A binder at this site has to cover nonpolar side chains on a set of β-strands while satisfying the backbone groups, hydroxyls and charges around them. Burying the greasy surface helps only if those polar groups find partners to replace the water they lose. The target was a Cupin 2 conserved barrel domain protein from the Parcubacteria group, possibly one domain of a longer chain, and the binder was an antibody Fv. All structures and binding outcomes here came from a predictive model, and none was measured.

Target sequence: MKNLLPLVPKQIIKEIEYQSDSIISKVLLQSEKLNLTLFAMAAGQEFSPHTTTREVIVHILEGKGDFMLGDVWHKFGPGDYFYMPEKLLHAIKAKSNFKFLLYLY

Starting Fv: VH: QVQLQQPGTELVNPGASLKMSCKTSGYTFTDSSMHWVKQTPGQGLEWIGAIYPDKGKTSYSQKFKGKATLTTDTSSSTAYMQLSSLTSEDSAVYYCARELNGSFDYWGQGTSVTVSS VL: QIVLTQSPSSLAVSVGEKVTLSCKSSQSLLESKGWGDSLAWYQQKSGRSPKLLLHWAIVKLSGVPDRFTGSGSGTDFTLTISSVKAEDLAVYYCQQSGDETSTFGGGTKLEIK

Co-folded model of the target and the binder:
């Protein structure tokens, strides 16, 4: 079962809440070809450099974050999105409370 | 809402085989792999293996190759594990668990297997 | 096969104390099928199925209490309970997911008192 009810619109930002000094996730969709996961990162939280075997699209929903993509840091804010190929080294720093949507495919 | 339903208890004779079920509901069965986990008081949680129902691929822990066989019935959204040549060392609780990208987000209640002497 | 070593094997603490549980991997877990490191933490209360608390090493599932946090990367991982409650009495397991196989740590039994 997908986590979404058909024909019921929702505001994606309201589907997850921050916790202090924490990174929270909520899976919105799990299918054989796509995982769609919502993240809420408290300000100052970080992911150390890591990789994934999946292709990724990230869509920034609110707040500000810095992403290392390969060896280059980029700044992102609401409405920004980007793609990461398989095995790209990346890291994340939440510059404010920061929500993003993750597509793993 | 996701549910994985397992039979509660199984009492079996040594040397027999046992096929136990994990009936799923609340999600599309073929969208996630199914994993099986053994628990004994002295050994904690042990991963047995996985089955990927969309392609039927299986993977087993080395310890359970030849002991466990994983299958599915997609039409009934049910995963199965068969244990062969049962001994008292197979007495344990057996869980099925749904994978979420490497972790297990939903678990069955477990089947308690007792192999009588 | 990747070996996960949890320490301590058991501990007893009073309500309100901070608890730190260790999980060490024999191999780096920096690559995963998802996001972050390929390590998860579970809580199992007596007579119950395990409950997923954290995945990708440091990411909490929505609904997990604020007092639980994960940290670490690569081979060394920690689950911290900032102020233990009586209901936290459980065994805590770490789990890695690698190529086609998975393993669990031996568990840490947390007792209250």
């Amino acid at each position: 079962m997908k986590n979404l009810l058909p024909l019921v619109p929702k505001q994606i930002i309201k589907e997850i809440e921050y916790q202090s000094d924490s990174i929270i996730s909520k899976v919105l969709l799990q299918s054989e070809k796509l995982n769609l996961t919502l993240f809420a990162m408290a300000a100052g939280q970080e992911f150390s450099p890591h990789t994934t075997t999946r292709e990724v699209i990230v869509h920034i929903l609110e707040g500000k974050g810095d992403f290392m993509l390969g060896d280059v840091w980029h700044k992102f804010g609401p409405g920004d999105y980007f793609y990461m190929p398989e095995k790209l080294l990346h890291a994340i720093k939440a510059k404010s409370n920061f929500k993003f949507l993750l597509y793993l495919y | 809402q996701v549910q994985l339903q397992q039979p509660g208890t199984e009492l079996v004779n040594p040397g027999a085989s046992l096929k136990m079920s994990c009936k799923t509901s609340g999600y599309t069965f073929t969208d996630s792999s199914m994993h099986w986990v053994k628990q004994t008081p002295g050994q904690g949680l042990e991963w047995i293996g996985a089955i990927y129902p969309d392609k039927g691929k299986t993977s087993y822990s080395q310890k359970f190759k030849g002991k466990a066989t994983l299958t599915t019935d997609t039409s009934s959204s049910t995963a199965y594990m068969q244990l062969s040549s049962l001994t008292s060392e197979d007495s344990a609780v057996y869980y099925c668990a749904r994978e979420l990208n490497g972790s297990f987000d939903y678990w069955g209640q477990g089947t308690s297997v007792t192999v009588s002497s | 096969q990747i070996v996960l070593t949890q320490s301590p094997s058991s501990l007893a603490v009073s309500v309100g104390e901070k608890v730190t549980l260790s999980c060490k991997s024999s191999q780096s877990l920096l690559e995963s099928k998802g996001w972050g490191d390929s390590l998860a933490w579970y809580q199992q209360k007596s007579g119950r199925s395990p409950k997923l608390l954290l995945h990708w090493a440091i990411v909490k599932l929505s609904g997990v209490p604020d007092r639980f946090t994960g940290s670490g990367s690569g081979t060394d991982f920690t689950l911290t309970i900032s102020s233990v409650k009586a209901e936290d009495l459980a065994v805590y397991y770490c789990q890695q997911s690698g190529d086609e196989t998975s393993t669990f740590g031996g568990g840490t039994k947390l007792e209250i008192k």

Numbering runs sequentially along each chain. H: and L: mark the binder's heavy and light chains, and unprefixed residues belong to the target. Each round was built on and compared with the reference, the best design so far, and its edits were kept only if it became the new reference.

Round 1 combined H:L100I+L:E31D. H:L100, in CDR-H3, lay against V27, while L:E31, in CDR-L1, hydrogen-bonded to T51 and touched T53. Predicted affinity was essentially unchanged. The isoleucine met Q30 instead, and the aspartate kept the T51 bond and formed a salt bridge with K87. An exposed ion pair competes with water, so it may have added little.

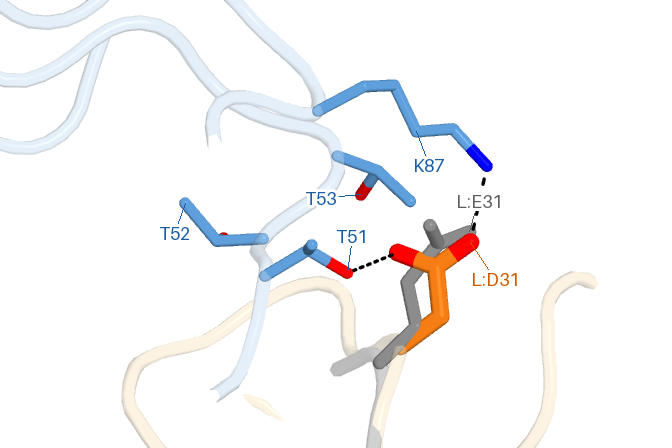
L:E31D near target T51, T52, T53 and K87, with the old side chain gray, the new one orange and target residues blue. Throughout, dashed lines are the polar contacts of just the one model drawn; the text follows the consensus of the predictions, so the two can differ.

Round 2 tried L:W35P. This CDR-L1 tryptophan nestled among F39, F47, V56, M84, H90, I92 and L102. The calculation had no real preference between the two. Proline still reached F39, F47 and L102, and the loop gained backbone hydrogen bonds to H50. Those bonds and a stiffer loop may have offset the lost nonpolar surface.

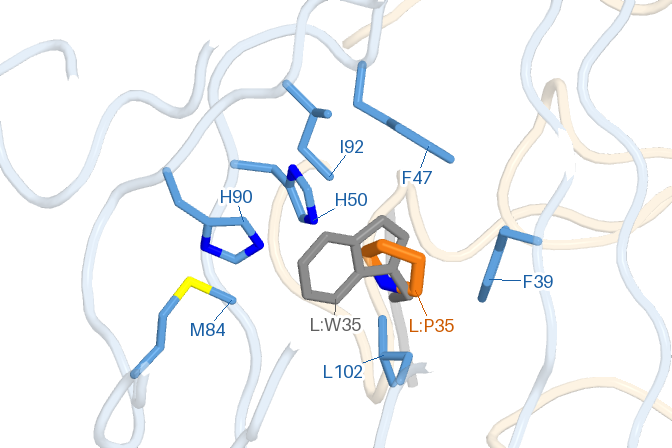
L:W35P with target F39, F47, H50, M84, H90, I92 and L102.

In round 3, H:N101E replaced a CDR-H3 asparagine that hydrogen-bonded to R54. Predicted affinity was higher, and this design became the reference. The glutamate formed a salt bridge with R54, hydrogen-bonded to Q30 and rested against N35. Its charge and extra reach probably suited an arginine with polar neighbors.

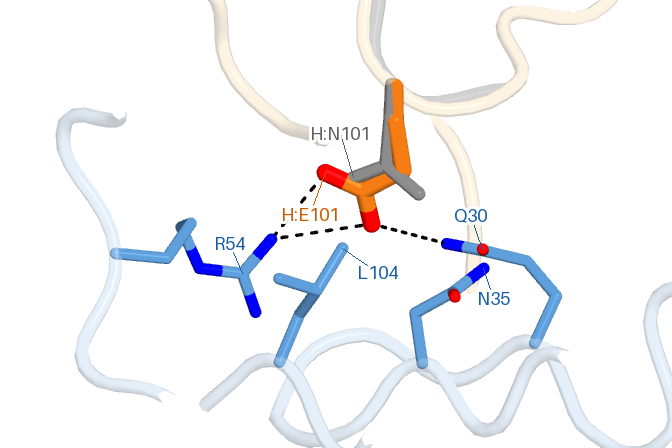
H:N101E with target Q30, N35, R54 and L104.

Round 4 made L:H55Y+L:I58V+L:L61M. Framework residue L:H55 hydrogen-bonded to S25, and in CDR-L2, L:I58 touched I23 and F47 while L:L61 only grazed I24 and S25. The calculation disfavored the set. Tyrosine kept the S25 bond, but valine lost I23, methionine made no lasting contact, and CDR-H3 lost contacts with Q30. Thinner packing is a plausible cause, though no edit was isolated.

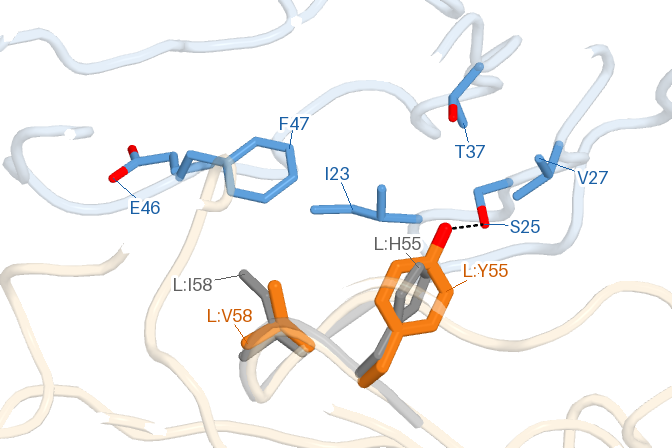
L:I58V and L:H55Y with target I23, S25, V27 and F47.

Round 5 tested H:D54Y+H:L100I+L:L61F. H:D54, in CDR-H2, sat near the like charge of E32, H:L100 touched V27 and Q30, and L:L61 was at the fringe. Predicted affinity came out lower. Tyrosine leaned on E32, isoleucine kept the leucine's partners, and phenylalanine merely brushed S25. The contacts do not explain the loss, but removing the repulsion was not enough to carry this combination.

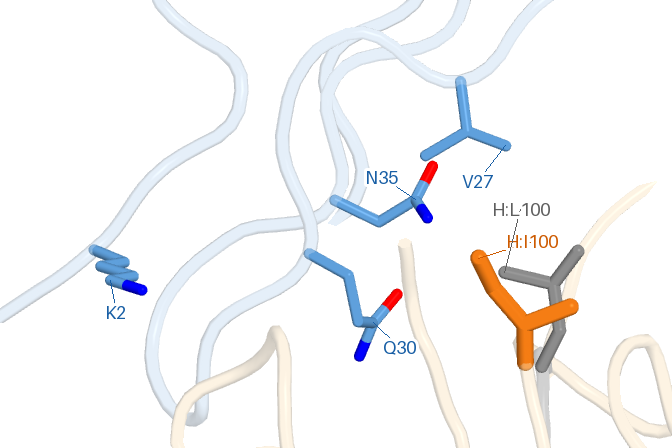
H:L100I with target K2, V27, Q30 and N35.

Round 6 was H:R98Y, at the base of CDR-H3, where the arginine had no consistent target contact. It was disfavored by the calculation. Tyrosine found no partner either. An arginine here often braces the loop in antibodies, so the cost may have arisen within the Fv.

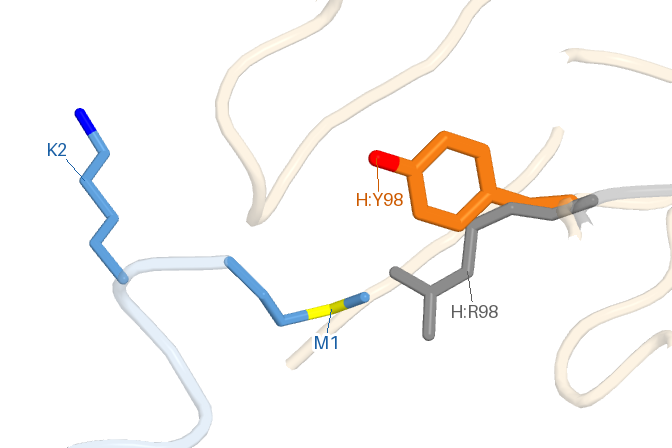
H:R98Y with target M1 and K2.

Round 7 introduced L:G34M at a CDR-L1 glycine whose backbone hydrogen-bonded to T52. Predicted affinity was far lower. That bond survived, but L:E31 lost its bond to T51 and CDR-H3 lost contacts with Q30. Glycine allows tight spacing and backbone angles that other residues resist, and the loop may have needed either.

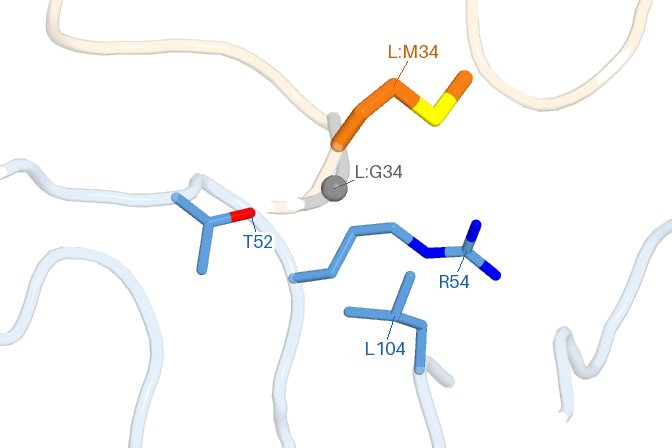
L:G34M with target T52, R54 and L104.

Round 8 paired L:E31W+L:S32L. L:E31 bonded to T51, and the backbone of L:S32 hydrogen-bonded with T51, T52 and T53. The calculation disfavored the pair. Tryptophan lay against T51 and K87, but leucine hardly reached T53, and the backbone bonds from both L:L30 and position L:32 disappeared. The bulkier residues seem to have shifted the loop along this threonine-rich edge.

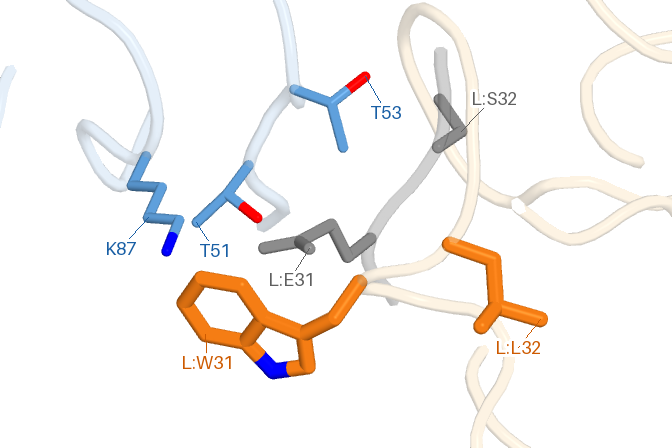
L:E31W and L:S32L with target T51, T53 and K87.

Round 9 put L:G34R at the glycine bonded to T52. This was strongly disfavored by the calculation. The T52 bond persisted, while L:L30 and L:E31 lost their bonds to T51. With a charged and a nonpolar residue both costly, the likely problem was having a long side chain there at all.

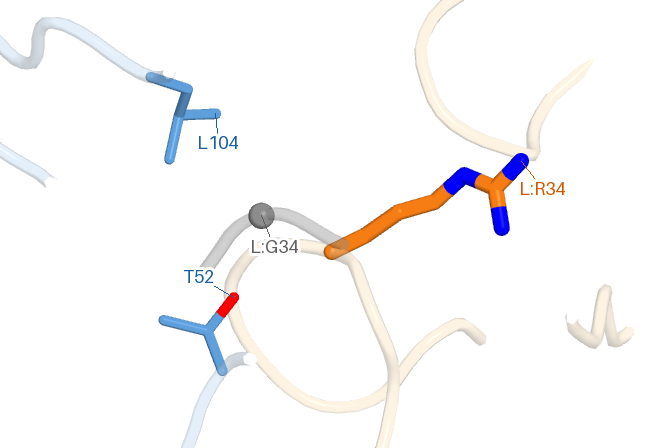
L:G34R with target T52 and L104.

In round 10, H:G26D changed a CDR-H1 glycine that just skimmed M1. Predicted affinity stayed about level. Aspartate was equally peripheral, which probably left its charge in solvent.

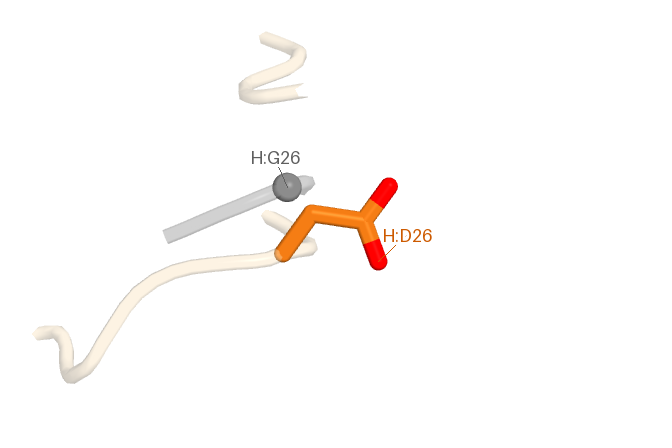
H:G26D, with no target residue close enough to be drawn.

Round 11 tried L:G36A, at a CDR-L1 glycine with a backbone hydrogen bond to H50. The calculation was indifferent. Alanine touched F47 and H50, and L:W35 took over the backbone bond to H50, while L:E31 let go of T51. There was apparently room for a methyl group, with gains and losses balancing.

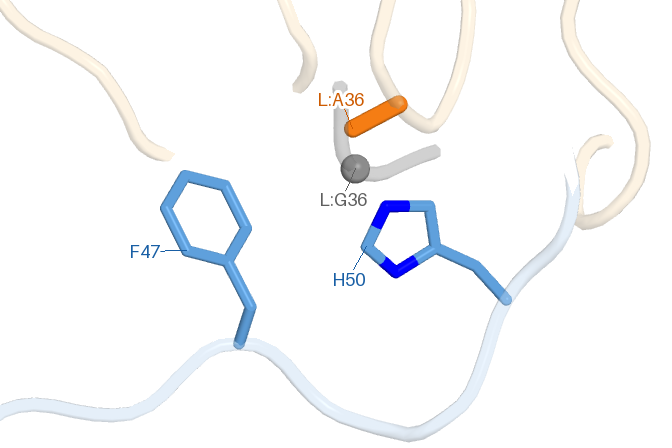
L:G36A with target F47 and H50.

Round 12 made L:S32T, at the serine whose backbone engaged T51, T52 and T53. Predicted affinity fell. Threonine kept the bonds to T52 and T53 but lost the one to T51. Branching close to the backbone may have disturbed the pairing, which fits the disruption seen when leucine was here.

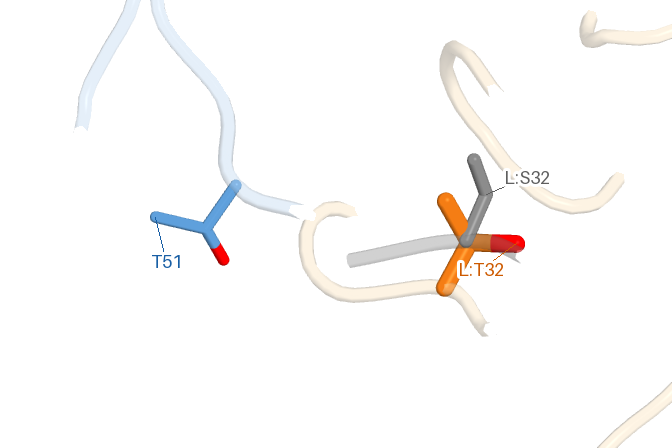
L:S32T with target T51.

Round 13 combined H:G26R+L:L30I. H:G26 only skimmed M1, and L:L30, in CDR-L1, paired backbone to backbone with T51. The calculation favored this design, making it the reference. Isoleucine kept the T51 bond and added contact with H50, whereas arginine had no stable target partner. Better packing beside the backbone pairing is the more visible explanation, but neither edit was tested alone.

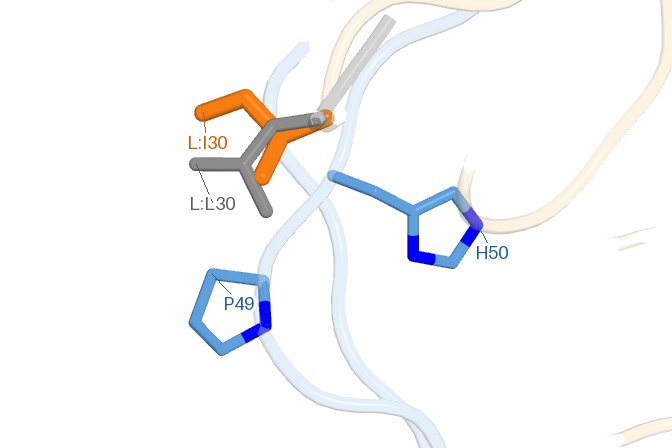
L:L30I with target P49 and H50.

Round 14 tested H:R98I+L:G34L+L:W56Y. H:R98 grazed M1, L:G34 bonded to T52, and L:W56, in CDR-L2, covered T37, F39 and L104. Predicted affinity dropped sharply. Isoleucine made no steady contact, tyrosine retained only F39, and L:E31 and L:S32 lost their bonds to T51. Earlier results make the glycine replacement the leading suspect, though the other edits may have contributed.

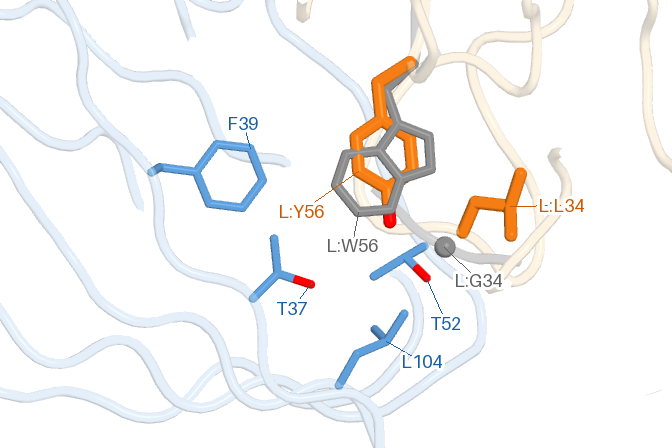
L:W56Y and L:G34L with target T37, F39, T52 and L104.

Round 15 made H:D54S+L:E31S+L:K33R. H:D54 pressed against the like-charged E32, L:E31 bonded to T51 and touched T53, and L:K33, in CDR-L1, lay loosely beside T52, T53 and R54. The set was neither favored nor disfavored by the calculation. H:S54 hydrogen-bonded to E32, L:S31 lost the T51 bond, and arginine stayed as loose as lysine. A gain and a loss may have cancelled.

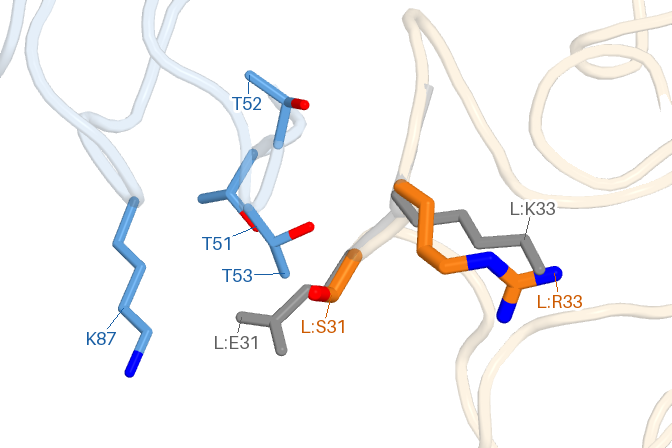
L:E31S and L:K33R with target T51, T52, T53 and K87.

Round 16 used H:D54S+L:K33R+L:A57G. H:D54 again faced E32, L:K33 was marginal, and L:A57, in CDR-L2, had no regular target contact. Predicted affinity rose, and this became the reference. Serine replaced the repulsion with a hydrogen bond to E32, and arginine and glycine added no firm contacts. The difference from round 15 could reflect keeping L:E31, giving CDR-L2 more backbone freedom, or both.

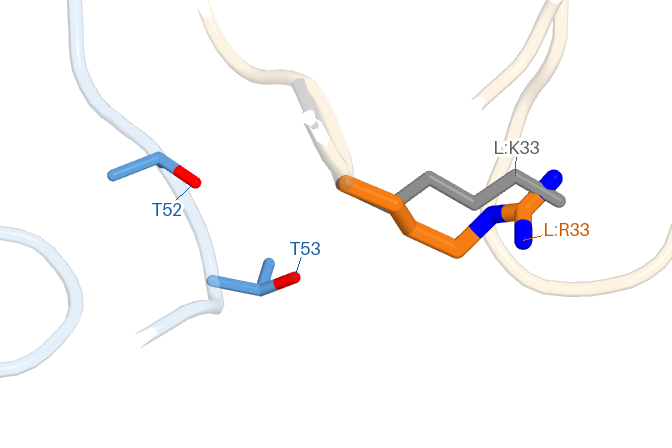
L:K33R with target T52 and T53.

Round 17 paired L:I58F+L:S62F in CDR-L2. L:I58 touched I23, while L:S62 touched K26 and paired its backbone with S25. The aromatics were disfavored by the calculation. The existing contacts remained, and L:F62 added I16 and I24. The contacts alone do not account for this, though strain or exposed nonpolar surface could have outweighed the extra packing.

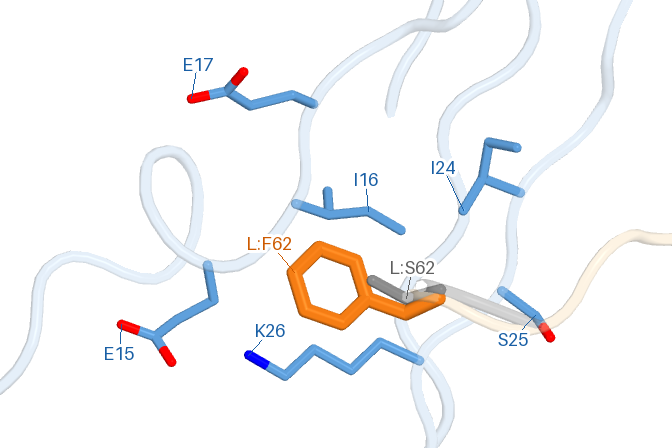
L:S62F with target I16, I24, S25 and K26.

Round 18 tried H:D31F+L:R33P. H:D31, in CDR-H1, touched S31 and bonded to the backbone of E32 through both side chain and backbone, while L:R33 was in loose contact with T52, T53 and R54. Predicted affinity was lower. Phenylalanine gained Q30 but gave up the side-chain hydrogen bond, and proline remained marginal. Either the lost bond or proline's constraint on CDR-L1 could have been responsible.

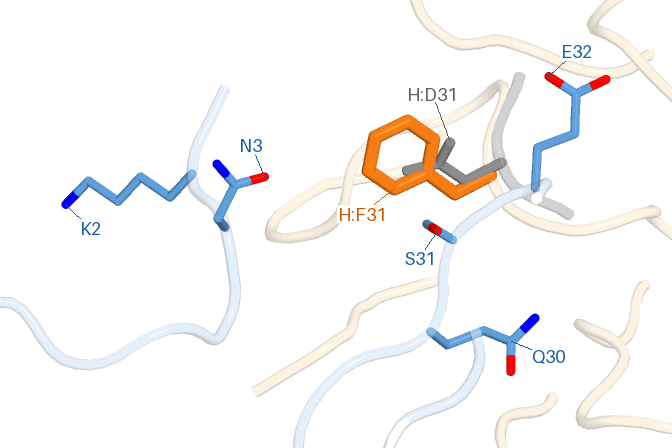
H:D31F with target Q30, S31 and E32.

The best design overall was the one from round 16, carrying H:G26R+H:D54S+H:N101E+L:L30I+L:K33R+L:A57G. Its predicted affinity was far higher than that of the starting Fv, and its interface was modelled with confidence.

Final Fv: VH: QVQLQQPGTELVNPGASLKMSCKTSRYTFTDSSMHWVKQTPGQGLEWIGAIYPSKGKTSYSQKFKGKATLTTDTSSSTAYMQLSSLTSEDSAVYYCARELEGSFDYWGQGTSVTVSS VL: QIVLTQSPSSLAVSVGEKVTLSCKSSQSLIESRGWGDSLAWYQQKSGRSPKLLLHWGIVKLSGVPDRFTGSGSGTDFTLTISSVKAEDLAVYYCQQSGDETSTFGGGTKLEIK

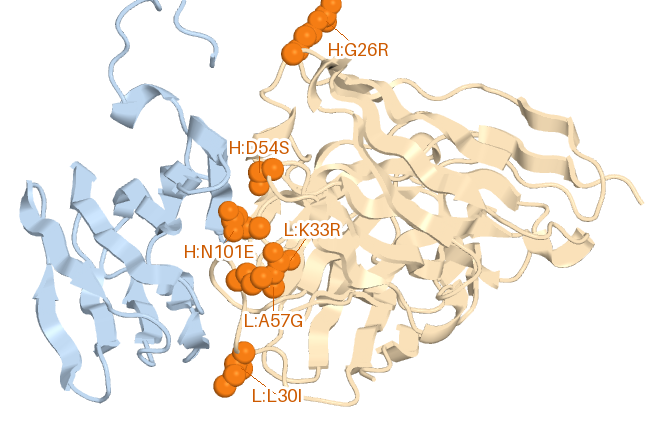
The final complex, with the target pale blue, the binder pale orange and side chains that differ from the start as orange spheres.

The predictions favor a binder that pairs its backbone with two stretches of this target and covers the nonpolar surface alongside them. CDR-L1 followed T51 to T53, with serine preferred at L:32 and glycine strongly preferred at L:34. Isoleucine at L:30 added packing against H50 in a favored pair, and an acid at L:31 could bond to T51. CDR-L2 followed I23 to S25 through the backbones of L:K60 and L:S62. The surface around F39 and F47 was covered by L:W35, L:W56 and L:V59, although proline could stand in at L:35.

On the heavy chain, the clearest predicted gain came from glutamate at H:101, facing R54 and Q30. Near E32, the best design had a small neutral hydrogen-bonding residue at H:54 and an aspartate bonded to the target backbone at H:31, though neither choice was isolated.

The predictions argue against long side chains at L:34, branched ones at L:32 and replacing H:R98. Combinations that added aromatic bulk at the rim were also disfavored, even when they made new contacts, so extra surface appeared to be a poor substitute for loops that fit and polar groups with partners.